# Side-chain replacements in a minibinder against a DUF600 protein

The target is the DUF600 domain-containing protein from *Saccharophagus degradans*.

Target sequence: MFNSTAEIYQYIAECIVRAIPDPEWEKAEFLVSYSQRGALSEWGDYYKKSELAGQFDIDDGADTAFAEIFDATKSLFNLMKTQVNATPFNKYKFTLNNDGTFDIEFKYDEDFAYMKSLDADSNEFDELLDLDVTDLIESWEGLPQDHPRPWLQQ

Starting binder: HLEKLPVFVFEYTRLYYEKDENGELKLISDITVKLETEERDYIVYLRVDEDGNVESELDDPDDVEIIVELRFSGGIPFIVKVLVLRR

This is the structural model for those sequences.
Amino acid sequence: MFNSTAEIYQYIAECIVRAIPDPEWEKAEFLVSYSQRGALSEWGDYYKKSELAGQFDIDDGADTAFAEIFDATKSLFNLMKTQVNATPFNKYKFTLNNDGTFDIEFKYDEDFAYMKSLDADSNEFDELLDLDVTDLIESWEGLPQDHPRPWLQQ
Amino acid sequence: HLEKLPVFVFEYTRLYYEKDENGELKLISDITVKLETEERDYIVYLRVDEDGNVESELDDPDDVEIIVELRFSGGIPFIVKVLVLRR
């Protein structure tokens, strides 16, 4: 149970440190996409000498891994939602340096919010799949700003 | 007679690259699907590569059949249907 954003950031940092297989890592990036409807995707990269050195994934057991990182992200969402009185994010990037300093960047990706609002068997979701954009919408970078968005009716 | 159970679906996906036999990186999606029903919870593990090959481990109890339907975009699977059917 988390009572502050500081506790959540500490937990995420501890998970990253435990997951990285190389003790000489210098920087790690942990990327999350989150839907409050019950979905989370994550991606972890670590770096040495400013070059991608490998990947990590948070692993605290089959069932517990799912529960703990999901609960941490949900707690962060709920704490921030109270602070801003709006949906605070649906993506974040947590960057950790080996000296324990960190940064976290939040996004509210409107394309991702739209995609996650659809029933997966809907015609609207089929259209996103047919346009071959769903993987980009899921990614941290998102769909490029100049990419056509016929679903926005503009 | 198969009876469809109401289910709440929770998904947790871990994404990573793995080298294939030619040394090329392939995107892997490891998905844990938790299915909450009135009777009990079920967990489905799916490992899906970017070519659409699926390996699954189902905690497949005697009384139900579990069906998970996937569709793909850019080598990433999306769960489009989950059924839990009482035998």

All structures and effects on binding described here are computed predictions, not measurements.

## Trial 1: Y45K

What happens when lysine replaces tyrosine on binder strand 3?

Y45K is predicted to improve binding greatly and enters the working design. The tyrosine rests against target A62, whereas the lysine grazes target D59. A positive charge may suit this acidic loop, though no salt bridge appears. Elsewhere, binder S73 trades its hydrogen bond to target D132 for one to the backbone of target L129.

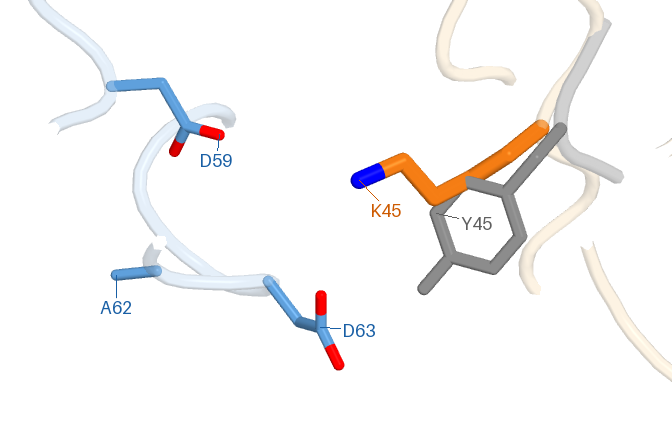
Y45K near target D59, A62 and D63, with the old side chain gray, the new one orange and target residues blue. In every panel, a dashed line is a polar contact in that particular model; the text follows the consensus of the predictions, so the two can differ.

## Trial 2: F78V

How does valine compare with phenylalanine on binder strand 6?

F78V is predicted to impair binding severely and is set aside. The ring reaches target M115, F125, L129 and T134, but valine reaches only F125. Reduced coverage of this largely hydrophobic patch may be costly in this sequence.

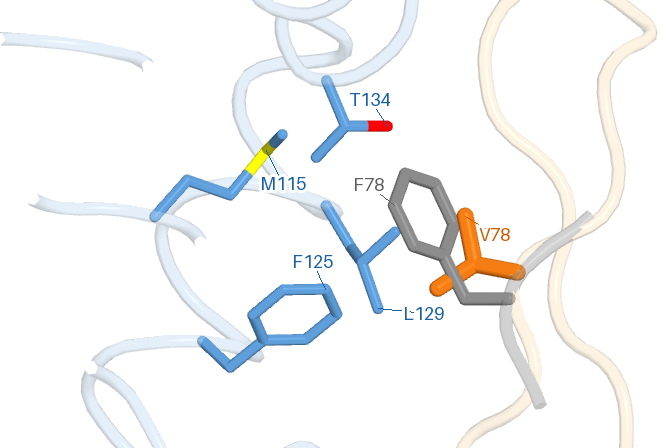
F78V beside target M115, F125, L129 and T134.

## Trial 3: F10Y

What does an added hydroxyl do on binder strand 1?

F10Y is predicted to impair binding sharply, so phenylalanine stays. Tyrosine keeps the contact with target G38 and adds target F66, so the contacts do not explain the decline. The hydroxyl may be awkward to bury.

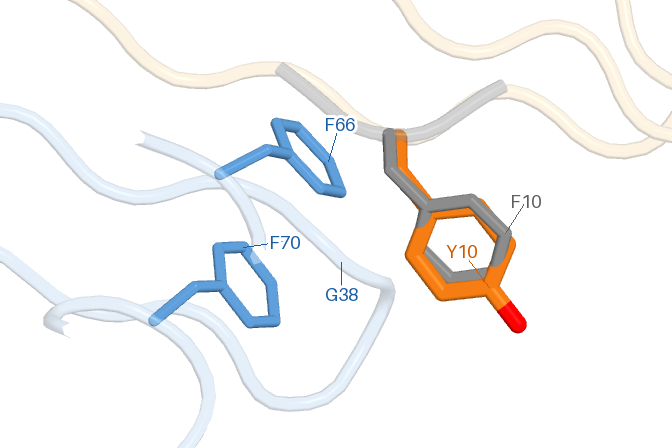
F10Y near target G38, F66 and F70.

## Trial 4: Y17Q

What if glutamine replaces the tyrosine farther along binder strand 1?

Y17Q is predicted to impair binding greatly and is dropped. Y17 only brushes target Q55 in the working design, yet the variant cannot be placed reliably on the target. The ring lies against target W43 in the starting design, which hints that aromatic packing matters here.

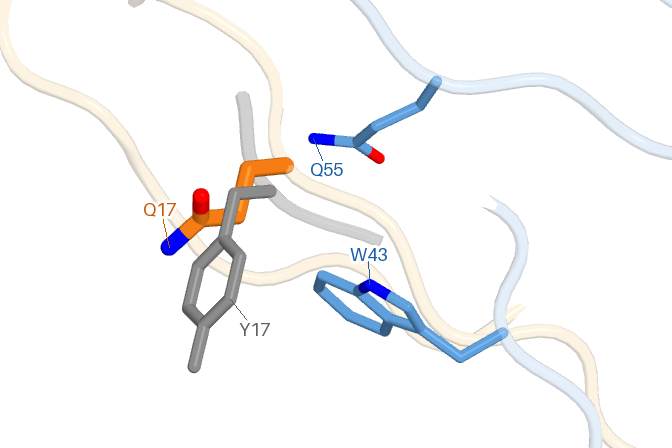
Y17Q beside target W43 and Q55.

## Trial 5: R14G/R71N

How does the binder respond when arginines on strands 1 and 5 become neutral?

R14G/R71N is predicted to impair binding heavily, and both arginines stay. Binder R14 forms a salt bridge with target D57, and binder R71 with target D126. Neither replacement can pair charges this way, but the variant's position is uncertain and their effects cannot be separated.

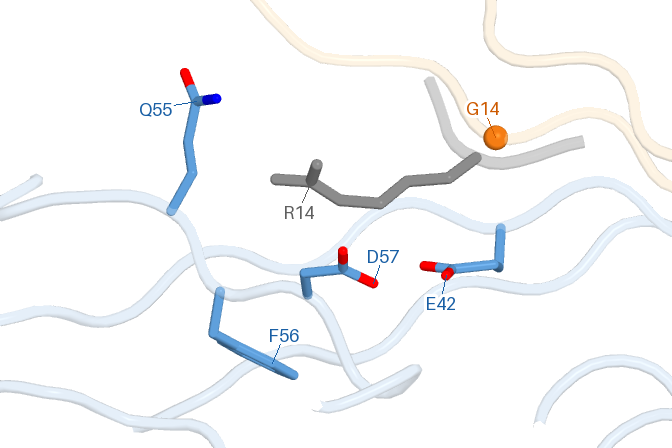
R14G, laid onto the earlier design's pose, near target E42, Q55, F56 and D57.

## Trial 6: F10W/R71E

What follows from a larger ring on binder strand 1 and a charge reversal on strand 5?

Together, F10W/R71E is predicted to impair binding severely and is discarded. No dependable complex emerges. Tryptophan might crowd the spot where binder F10 meets target G38, while glutamate might repel target D126, the arginine's former partner.

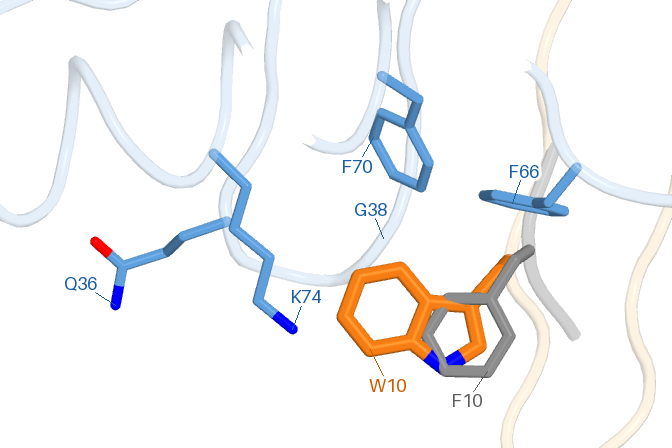
F10W near target G38, F66 and F70.

## Trial 7: E11Q/F78T

How do neutral polar side chains fare on binder strands 1 and 6?

E11Q/F78T is predicted to impair binding greatly and is not kept. Binder E11 pairs with target G38 and L40 through backbone hydrogen bonds, which glutamine could also make. Threonine offers less nonpolar surface to target F125 and L129. With the bound arrangement unresolved, either replacement could be responsible.

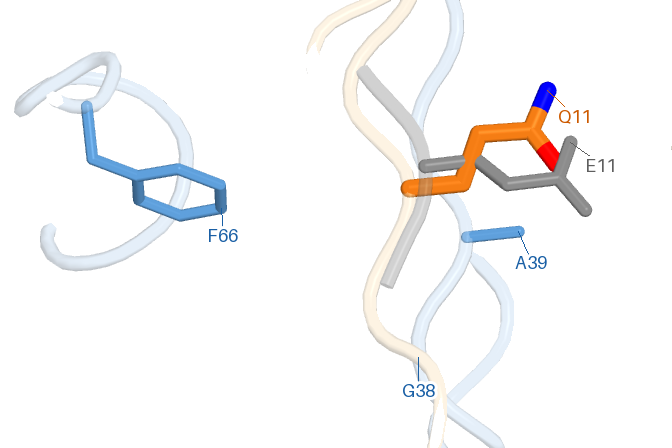
E11Q near target G38, A39 and F66.

## Trial 8: R14K/L15E

What if neighbours on binder strand 1 become lysine and glutamate?

R14K/L15E is predicted to impair binding sharply, leaving the working design unchanged. The variant has no reliable placement. Lysine keeps the charge that pairs with target D57 but changes its geometry, while glutamate puts a charge where leucine lies against target W43. Either could matter.

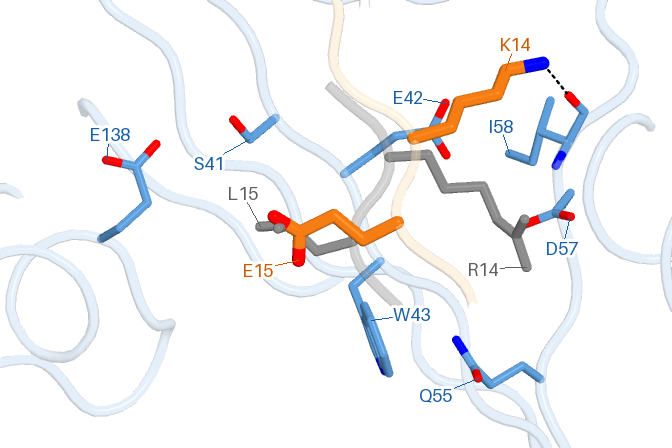
R14K/L15E near target E42, W43 and D57.

## Trial 9: K34R/S73T

What do conservative replacements on binder strands 2 and 5 do?

K34R/S73T is predicted to impair binding substantially, and neither is retained. Arginine meets target F66 as lysine does. Threonine loses serine's hydrogen bonds to target T134 and the L129 backbone, bonding to target D132 instead, while binder G74 loses its bond to D132. This rearrangement is a plausible cause, though S73T is not tested alone.

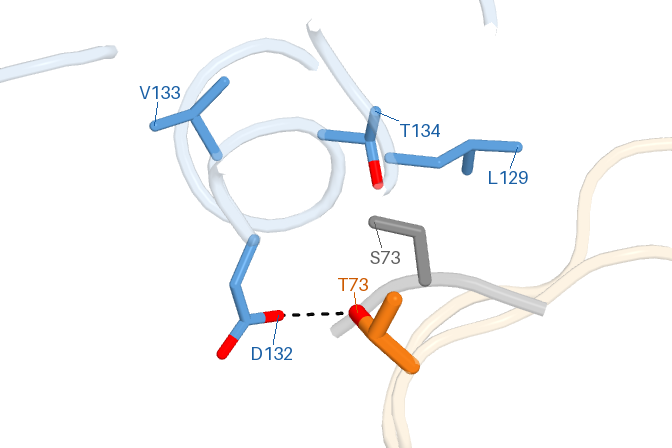
S73T beside target L129, D132, V133 and T134.

## Trial 10: F8R/F78V

What happens when arginine on binder strand 1 accompanies valine on strand 6?

F8R/F78V is predicted to improve binding, and both join the working design. Valine contacts target F125 and L129, giving up M115 and T134. Only F8R separates this variant from trial 2, so it accounts for the reversal.

The contacts do not show why, since neither residue at binder position 8 touches the target consistently. Longer-range attraction to the acidic target is one possibility.

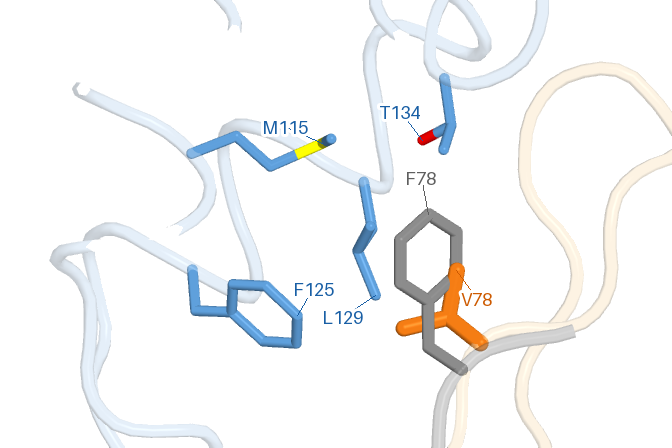
F78V with target M115, F125, L129 and T134.

## Trial 11: R14E/L15E

How do adjacent glutamates fare on binder strand 1?

R14E/L15E is predicted to impair binding severely and is rejected. No trustworthy pose results. Negative charges replace both the salt-bridge partner of target D57 and the leucine against target W43, so repulsion and lost packing may each contribute. Trial 8 shares L15E, but neither trial isolates it.

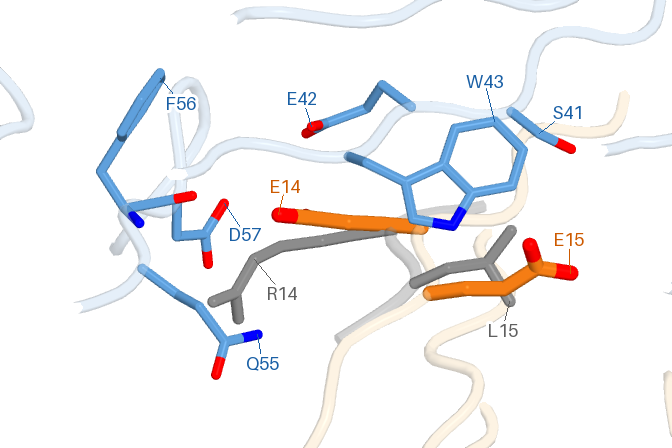
R14E/L15E, laid onto the earlier design's pose, near target E42, W43 and D57.

## Trial 12: F10I/K34L

What is the effect of aliphatic side chains on binder strands 1 and 2?

F10I/K34L is predicted to impair binding greatly, so both are dropped. Isoleucine still meets target G38, F66 and F70, and leucine still meets target F66. These unchanged partners leave the result unexplained, although the ring's shape or the lysine's charge could matter.

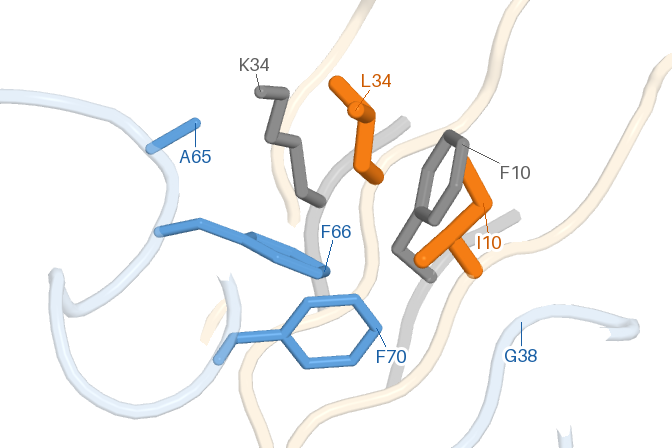
F10I/K34L near target G38, A65, F66 and F70.

## Trial 13: S73H

What if histidine takes serine's place on binder strand 5?

S73H is predicted to impair binding heavily, and serine remains. Serine tucks against target L129, hydrogen-bonding to its backbone and to target T134. The variant cannot be positioned confidently. A site with little spare room would fit both this result and the threonine variant in trial 9.

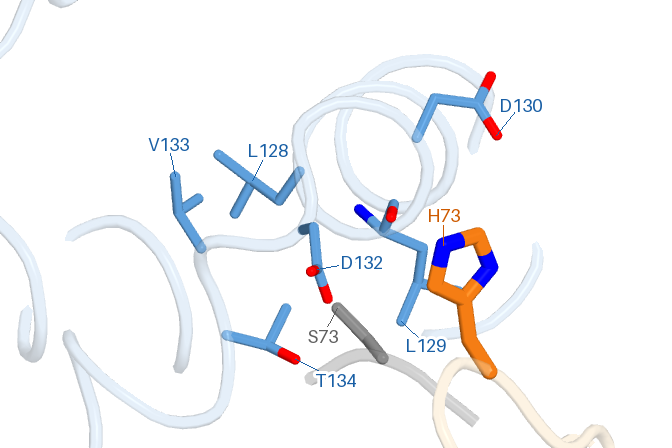
S73H near target L129, D132 and T134.

## Trial 14: T13I

How does isoleucine compare with threonine on binder strand 1?

T13I is predicted to impair binding sharply and is set aside. Backbone bonds to target L40 and E42 persist, as does contact with target S41, so local contacts offer no explanation. Farther away, binder S73 loses target L129 and binder I76 loses target E138, suggesting a shift in how the binder sits.

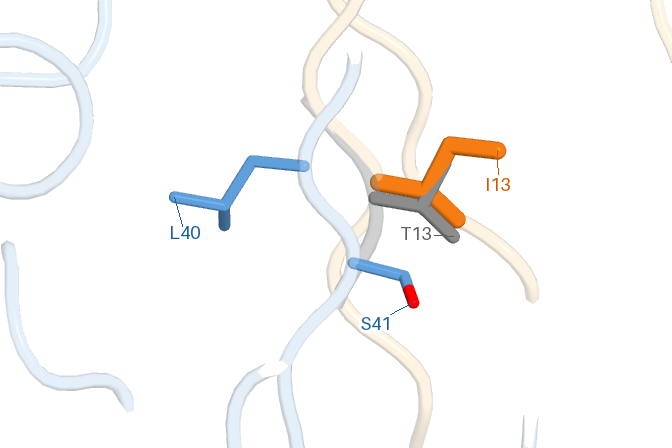
T13I beside target L40 and S41.

## Trial 15: V9Y/K34I

What comes of tyrosine on binder strand 1 with isoleucine on strand 2?

V9Y/K34I is predicted to impair binding severely and is not carried forward. Binder V9 skims target R37 and G38, and binder K34 leans on target F66; the variant's contacts are uncertain. As in trial 12, a positive charge disappears, but tyrosine's bulk could also be responsible.

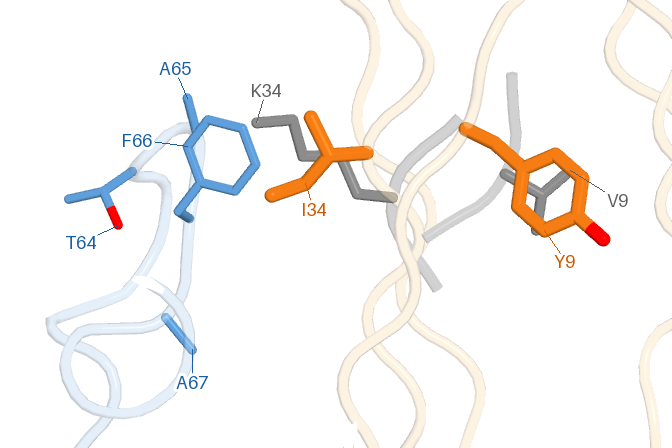
V9Y/K34I with target T64, A65, F66 and A67.

## Trial 16: R71F

What happens when an aromatic ring replaces arginine on binder strand 5?

R71F is predicted to impair binding greatly, so arginine stays. It lies against target L129 and forms salt bridges with target D126 and D130. Phenylalanine cannot supply those bridges and yields no convincing complex. A need for positive charge would also fit the asparagine and glutamate variants.

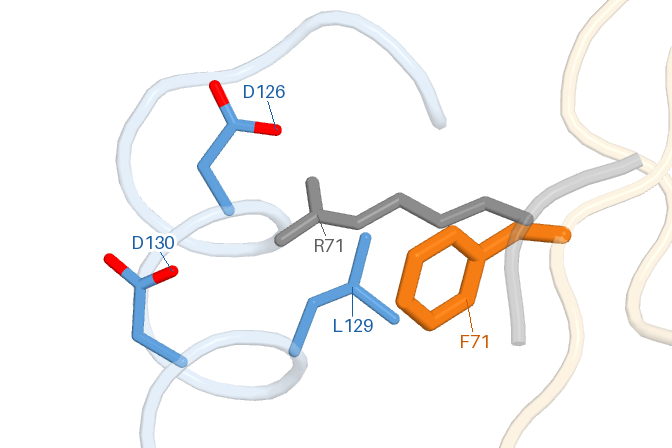
R71F beside target D126, L129 and D130.

## Trial 17: V33L/F72M

What does exchanging hydrophobic residues on binder strands 2 and 5 do?

V33L/F72M is predicted to improve binding, and both enter the working design. Leucine lightly touches target F66, where valine has no steady contact, and methionine gives up phenylalanine's glancing contact with target D132. These small differences explain little; the pair may adjust the binder's own packing.

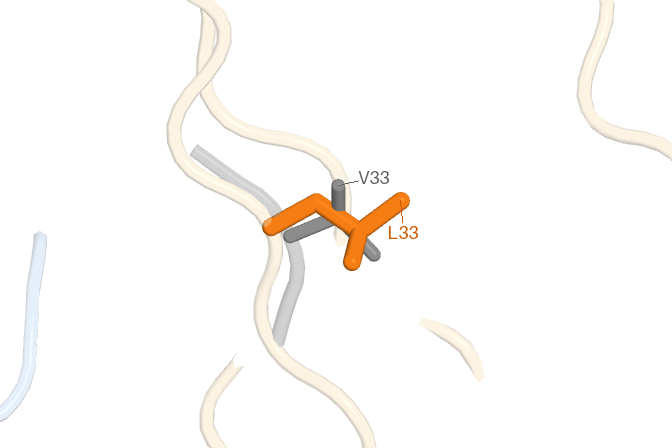
V33L, with no target residue close enough to be drawn.

## The resulting design

The best design overall carries F8R/V33L/Y45K/F72M/F78V, a combination predicted to improve binding greatly over the start.

Final binder: HLEKLPVRVFEYTRLYYEKDENGELKLISDITLKLETEERDYIVKLRVDEDGNVESELDDPDDVEIIVELRMSGGIPVIVKVLVLRR

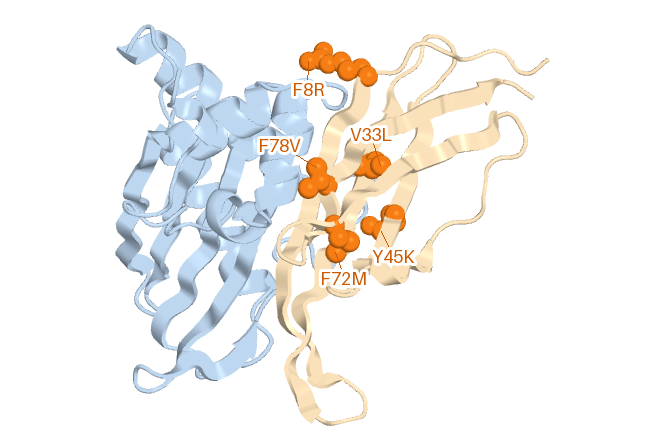
The whole final complex, with the target pale blue, the binder pale orange and side chains that differ from the start as orange spheres.

## What this target wants from a binder

The predictions favor a binder strand whose E11, T13 and L15 pair backbone to backbone with target G38, L40 and E42. Around it, aromatic binder residues F10 and Y12 cover the patch at target F66, while hydrophobic binder residues L15, Y17 and L27 meet target W43. At a second site, they favor a small hydrogen-bonding serine at binder position 73, with nonpolar I76 and V78 against the target's helices.

They also favor positive charge: binder R71 beside target D126 and D130, binder R14 beside target D57, lysine at binder position 45, and arginine at position 8 when 78 is valine. They disfavor extra bulk at binder position 73, tyrosine at 10, isoleucine at 13, glutamine at 17 and phenylalanine at 71. On the weaker evidence of paired replacements, they also disfavor acidic residues at binder positions 14, 15 and 71.